# Mutating a nanobody against a RelE/ParE family toxin

The target was a bacterial RelE/ParE family toxin from a type II toxin-antitoxin system.

Target sequence: MGRKVVFRAAAERDLAKLYKDIKESRGEPTVAINYIRRIRSFCEGFAEFPERGMKRDDIRPGLRIIGFERRVAIAFTFDEERVRIGRIFYGGQDYEALLGARE

Starting nanobody, numbered sequentially along the chain: EVQLLESGGGEVQPGGSLRLSCAASGSISSKYDMSWYRQAPGKQREWVSTIYPSGRIKYAESVKGRFTISRDNAKNTLYLQMSSLRAEDTAVYYCARFRDTEDEWFPPGDYWGQGTLVTVKP

Here is the predicted structure of the unmutated complex.
Amino acid sequence: MGRKVVFRAAAERDLAKLYKDIKESRGEPTVAINYIRRIRSFCEGFAEFPERGMKRDDIRPGLRIIGFERRVAIAFTFDEERVRIGRIFYGGQDYEALLGARE
Amino acid sequence: EVQLLESGGGEVQPGGSLRLSCAASGSISSKYDMSWYRQAPGKQREWVSTIYPSGRIKYAESVKGRFTISRDNAKNTLYLQMSSLRAEDTAVYYCARFRDTEDEWFPPGDYWGQGTLVTVKP
Repeated sequence: MGRKVVFRAAAERDLAKLYKDIKESRGEPTVAINYIRRIRSFCEGFAEFPERGMKRDDIRPGLRIIGFERRVAIAFTFDEERVRIGRIFYGGQDYEALLGARE
Repeated sequence: EVQLLESGGGEVQPGGSLRLSCAASGSISSKYDMSWYRQAPGKQREWVSTIYPSGRIKYAESVKGRFTISRDNAKNTLYLQMSSLRAEDTAVYYCARFRDTEDEWFPPGDYWGQGTLVTVKP
């Protein structure tokens, strides 16, 4: 039975920033939109198979990190009802520091 | 803003029991995942157990059947009952509160206590 995939506000802000960054650096709005759409579609696939990625319980209980096309890291959790997409990181972002993993 | 203070640590023989407490200066119930973590000397911090707002509980495999997490919402206190203690349970134990809302899923909404030491003698 598939779970409902929901995007948290922080993840939506991450996607909006990523769109802007790609558009500005590439000058190609269609490329940027299509990339965001592909990320969303990839996340929707977690509905049936959410037990993916690296377990990072050391950061937060149930946290998982999975890569998308080598340039995106997706932080998510799930339970029996929902997959919650919490953050979407791009490129060389230090997502461990951004998630409060150290010290 | 909330502060978390652990207590109840100490020295114990293998097979013994201890009960840890975590006193919170604010609510720990309706919107918060409450967790215990531990860190042994020279090792990475390890998740132990979580109690969710719904009351659902999860344990790390290494402690299942030996540790019991609970909370008293009226006292804003989280507990960890540890039994059948082993040498590998020696660590500083930390209480953590994680906020699970759209705007505060990750820092700054997360809080950690300062820890209480549990030593299980060899």

All structures and outcomes here were computed predictions, untested by experiment.

## CDR3 around target R60

Trial 1 combined E102D and D110I in the binder's CDR3 loop. E102 had grazed target R8 and A9, while D110 had formed a salt bridge with target R60. In predicted binding, the advantage went to the parent, meaning the best design so far. The variant could not be placed reliably on the target. Losing the charge at 110 was a likely cause, but two simultaneous mutations left that open.

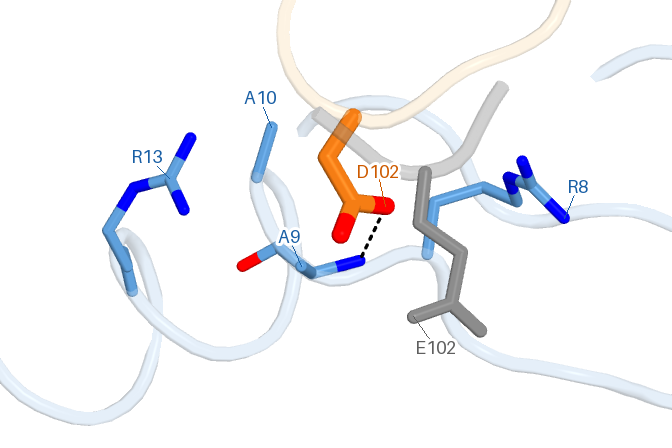
E102D near target R8, A9, A10 and R13, with the old side chain gray, the new one orange and target residues blue. Each close-up shows one of several predicted models, with close polar atoms joined by dashes; some don't hold up in repeat predictions, and the text doesn't count them.

Trial 2 made D110I alone, replacing the partner of target R60 with a hydrocarbon side chain. I'd call it a loser for predicted binding. Again no dependable binding arrangement emerged. This mutation was enough to do harm, probably because isoleucine can neither balance arginine's charge nor accept its hydrogen bonds.

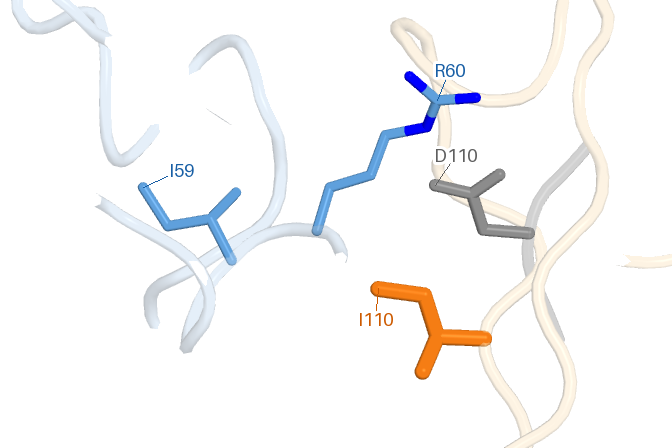
D110I beside target I59 and R60.

Trial 3 paired F106V with D110Y. Binder F106 had rested against target R87 and L99, and D110 had paired with R60. Checked in silico, the pair looked like a downgrade. With no reliable placement to inspect, either the smaller side chain at 106 or the missing charge at 110 could have been responsible.

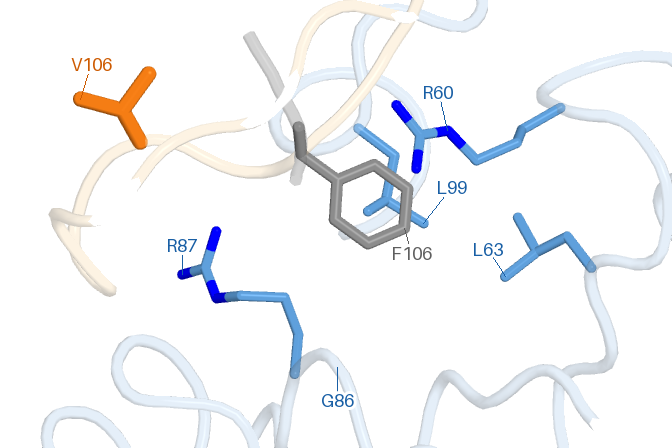
F106V, laid onto the parent's pose, with target R60, L63, G86, R87 and L99.

Trial 4 introduced R99W and F106T. Binder R99 had made a backbone hydrogen bond to target R60, and F106 had lain against R87 and L99. With both mutations, recognition of the target was expected to deteriorate. The modelled complex was too uncertain to explain why, and the starting design remained the parent.

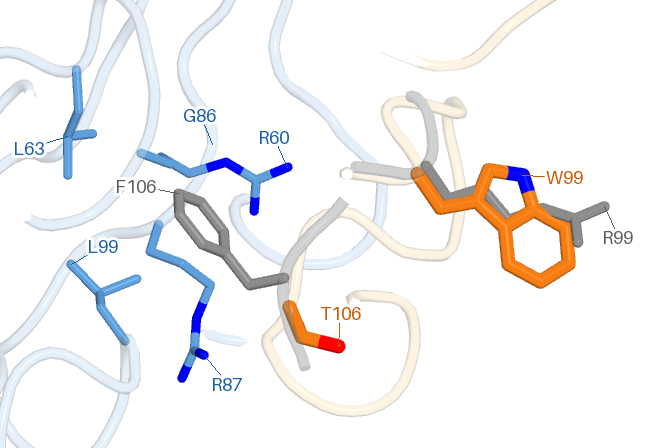
F106T and R99W with target R60, L63, G86, R87 and L99.

## CDR2 near target D57

Trial 5 made K58R in the binder's CDR2, where lysine had held no lasting contact with the target. Following this mutation, the complex showed improved predicted binding, and the variant became the parent. R58 formed a salt bridge with target D57, although the one between binder R56 and target E80 disappeared. Lysine and arginine are both positive, so the gain probably came from geometry: arginine reaches slightly farther, and its flat guanidinium group pairs well with a carboxylate.

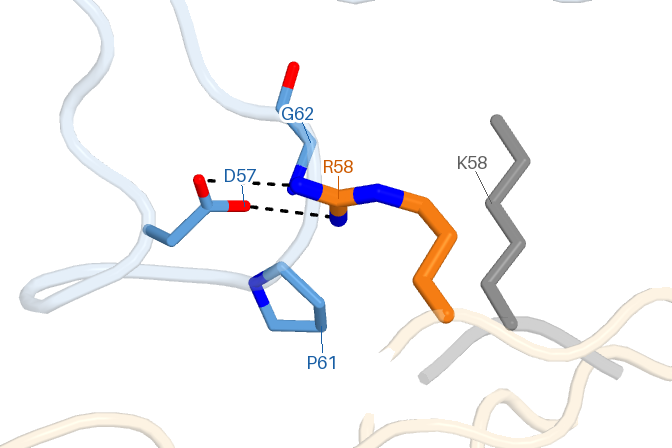
K58R with target D57, P61 and G62.

Trial 6 combined the reversal R58K with E104D. Binder R58 had paired with target D57, whereas E104 had lacked a steady partner. With both in place, the binder plausibly bound worse, according to the prediction. K58 held no stable contact, D104 only brushed target A10, and binder W105 lost its packing against target R8. The result fitted a preference for arginine at 58, though E104D may have contributed.

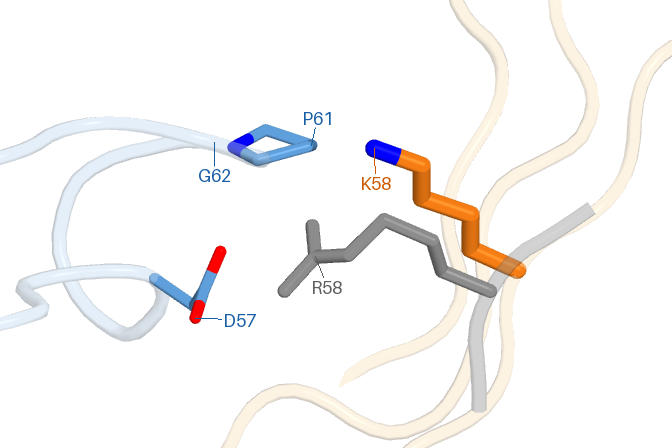
R58K with target D57, P61 and G62.

## The loops facing target R8, P61 and L99

Trial 7 made E102D and E104G on the parent carrying R58. Binder E102 had skimmed target R8 and A9, and E104 had made no persistent contact. Against the parent, predicted binding was a tie. D102 gained a salt bridge with target R8, G104 stayed unengaged, and binder W105 gained packing against target R60. The added contacts brought no evident benefit, and neither mutation was kept.

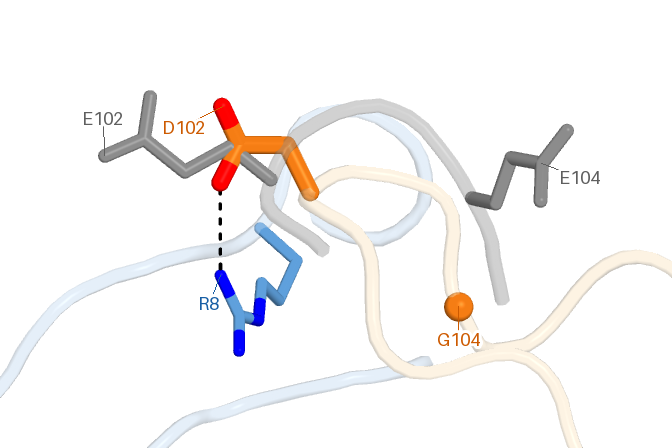
E102D and E104G with target R8.

Trial 8 joined E102D to F106G. In this parent, E102 had lightly touched target R8 and A9, and F106 had packed against target L99. I'd call the pair neutral for predicted binding, and it was not retained. D102 kept the same faint contacts and G106 grazed target R60, while binder W105 gained packing against target R60, F76 and T77. The tryptophan may have made up for the missing ring.

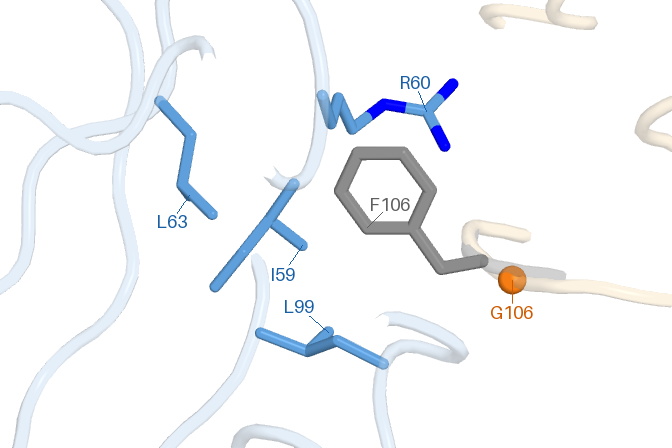
F106G with target I59, R60, L63 and L99.

Trial 9 tested Y52W in CDR2, where tyrosine had just reached target P61 and G62. Checked computationally, it looked like a wash, so the parent stayed. The larger ring settled against P61, but the salt bridge from binder D110 to target R60 was lost. A gain in one loop may have cancelled a loss in another.

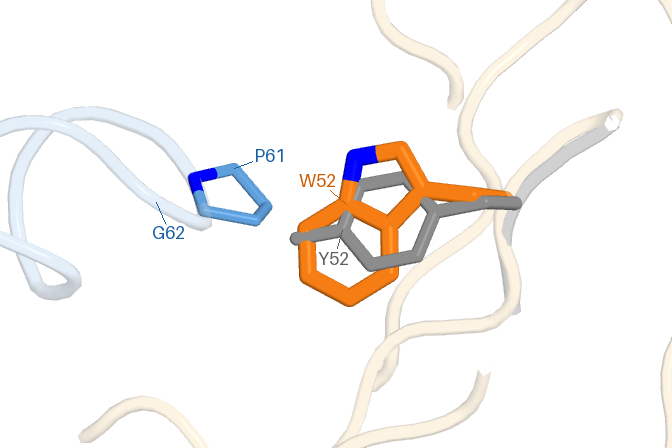
Y52W beside target P61 and G62.

Trial 10 combined R58Y and E102D, changing the binder's partner for target D57 and its light contact with target R8 and A9. Recognition was predicted to deteriorate sharply. No trustworthy placement emerged. Because E102D had appeared in two tied variants, suspicion fell on R58Y. Tyrosine lacks the positive charge of both arginine and lysine, and its ring may have fitted poorly near D57.

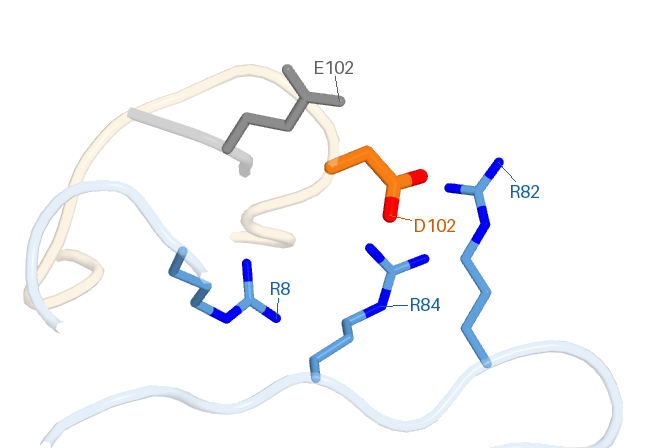
E102D, laid onto the parent's pose, with target R8, R82 and R84.

Trial 11 made F106G alone, removing the ring that had leaned on target L99. Following the mutation, the complex showed essentially unchanged predicted binding, and the parent was kept. G106 brushed target R60, and binder E104 gained a salt bridge with target R13. Binder W105 traded packing against target R87 for R60 and F76. The phenylalanine seemed dispensable here, perhaps because its neighbours adjusted.

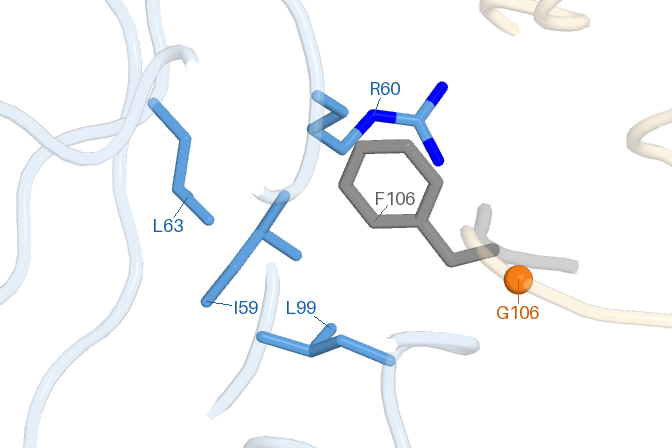
F106G near target I59, R60, L63 and L99.

Trial 12 made F98R in CDR3, where the phenyl ring had packed against target R60 and P61. With arginine in place, the modelled binder plausibly bound far worse. It had no reliable position on the target. The mutation likely both removed a packing surface and put a positive charge beside the positive R60.

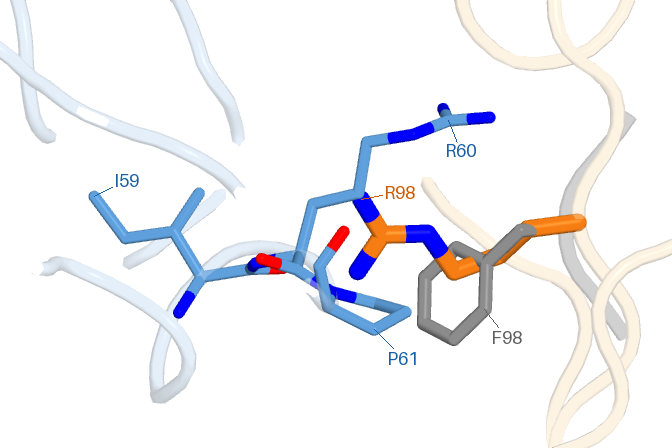
F98R, laid onto the parent's pose, with target I59, R60 and P61.

Trial 13 paired F106G with P108E. Binder F106 had contacted target L99, while P108 had held no steady contact. In predicted binding, a large advantage went to the variant, which became the parent. G106 made a backbone hydrogen bond to target R60, and binder W105 packed against that same arginine. Binder E102 gained a backbone-to-backbone hydrogen bond with target A9 and a salt bridge with target R84.

E108 itself found no lasting partner. Since F106G alone had tied, P108E evidently mattered, but whether it needed the glycine was untested. Replacing a rigid proline may have let the loop settle differently, and the added negative charge may have suited this arginine-rich surface.

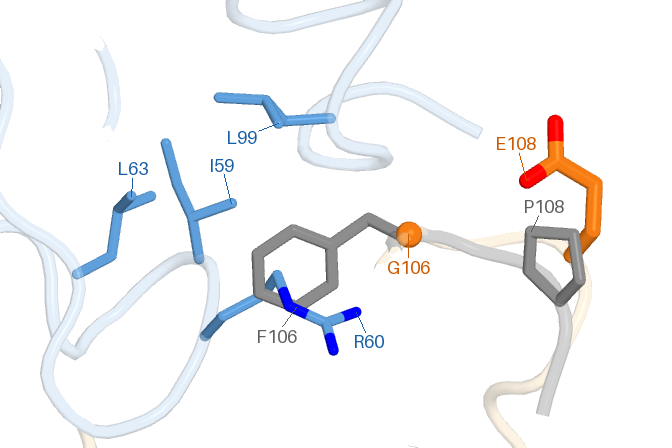
F106G and P108E with target I59, R60, L63 and L99.

## CDR3 along target R60, P61 and G100

Trial 14 made F98I on the new parent, again replacing the ring that had rested on target R60 and P61. I'd call it a heavy loser for predicted binding. No convincing complex was obtained. Isoleucine is hydrophobic too, so together with F98R this suggested that the site needed phenylalanine's broad, flat face, which can stack against arginine and proline.

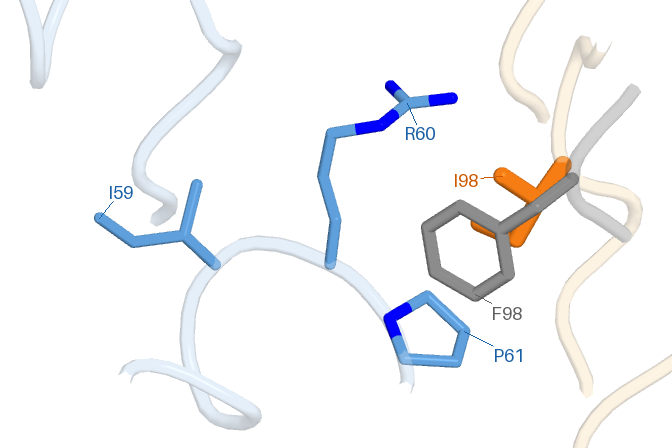
F98I with target I59, R60 and P61.

Trial 15 introduced P107D, where the binder's proline had nestled against target L99 and G100. In silico, it looked like a major downgrade. D107 retained only the G100 contact. The salt bridge from binder E102 to target R84 vanished, as did the hydrogen bond from binder G106 to target R60. Proline probably supplied both a nonpolar surface for leucine and a backbone constraint that positioned the loop.

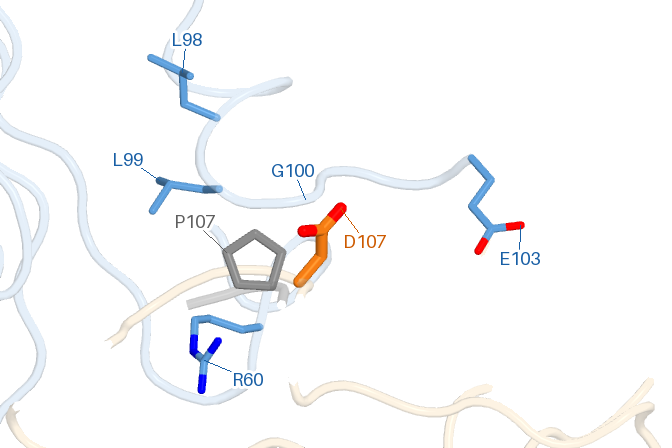
P107D with target R60, L98, L99, G100 and E103.

Trial 16 combined P107Y and D110W. Binder P107 had packed against target L99 and G100, and D110 had paired with R60. With these two aromatics, recognition was expected to deteriorate greatly. The variant could not be positioned with confidence. Added bulk, altered loop shape and lost charge were all possible causes that this trial could not separate.

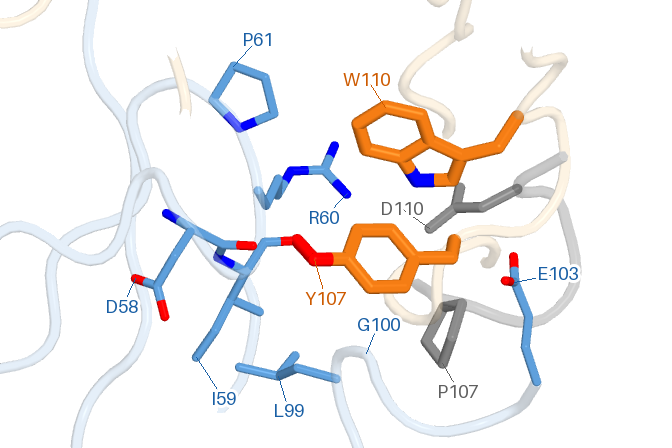
P107Y and D110W with target D58, I59, R60, P61, L99, G100 and E103.

Trial 17 made E102D and D110N. Binder E102 had bonded to the backbone of target A9 and paired with R84, while D110 had paired with R60. Following the mutations, the complex showed severely impaired predicted binding. D102 kept the A9 bond but exchanged R84 for packing and a salt bridge with target R8. N110 scarcely reached R60, binder G106 lost its bond to R60, and binder P107 left target L99. Asparagine resembles aspartate in size, which pointed to lost charge, although shortening the now engaged E102 may also have hurt.

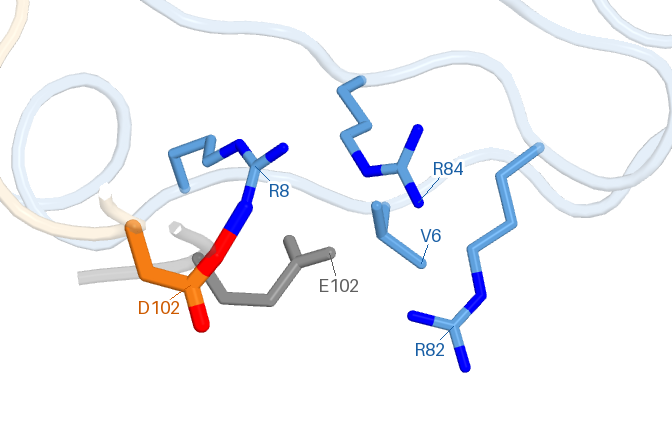
E102D with target V6, R8, R82 and R84.

Trial 18 made D110Y alone, replacing the carboxylate that had paired with target R60. With tyrosine in place, the binder plausibly bound far worse in the prediction. No reliable arrangement emerged. As with isoleucine, the likely problem was an uncharged, bulkier group where arginine favored an acid.

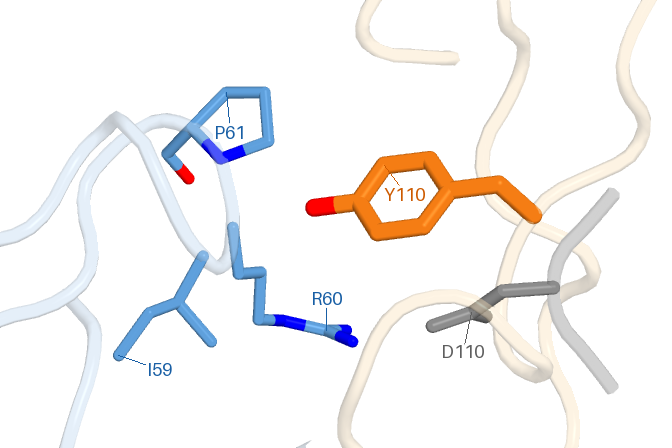
D110Y with target I59, R60 and P61.

## The whole interface

The best design came from trial 13 and carried K58R, F106G and P108E. It was predicted to bind far better than the starting nanobody, with a confidently modelled interface.

Final sequence: EVQLLESGGGEVQPGGSLRLSCAASGSISSKYDMSWYRQAPGKQREWVSTIYPSGRIRYAESVKGRFTISRDNAKNTLYLQMSSLRAEDTAVYYCARFRDTEDEWGPEGDYWGQGTLVTVKP

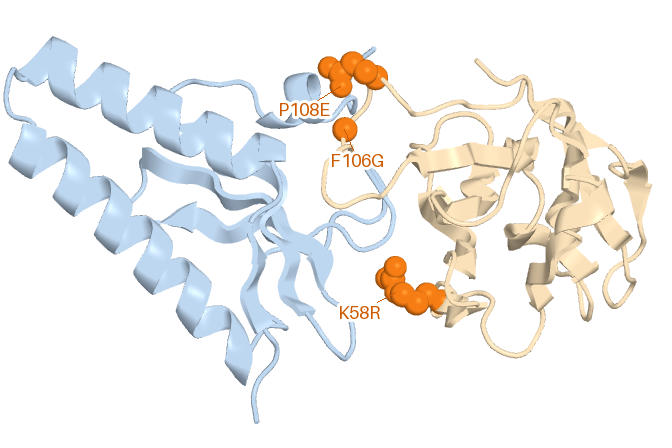
The final complex, with the target pale blue, the binder pale orange and the mutations K58R, F106G and P108E marked by orange spheres.

The predictions favored a binder that surrounded target R60, with aspartate at 110, aromatic packing from F98 and W105, and backbone hydrogen bonds from R99 and G106. Binder W105 also lay against target R8, L63, T77, G86, R87 and L99, though it was never mutated to test its importance.

Nearby, they favored complementary charges: binder R58 facing target D57, and binder D100 and E102 facing target R8 and R84. Binder Y37, W47 and T50, also never varied, lined the target's D57 to P61 stretch. The preferred loop kept proline at 107 against target L99 and G100, flanked by glycine at 106 and glutamate at 108 together.

The changes to avoid, on these predictions, were removing the acid at binder position 110, replacing the ring at 98, and giving up arginine at 58 or proline at 107. Extra contacts alone, such as those from tryptophan at 52, did not ensure better predicted binding.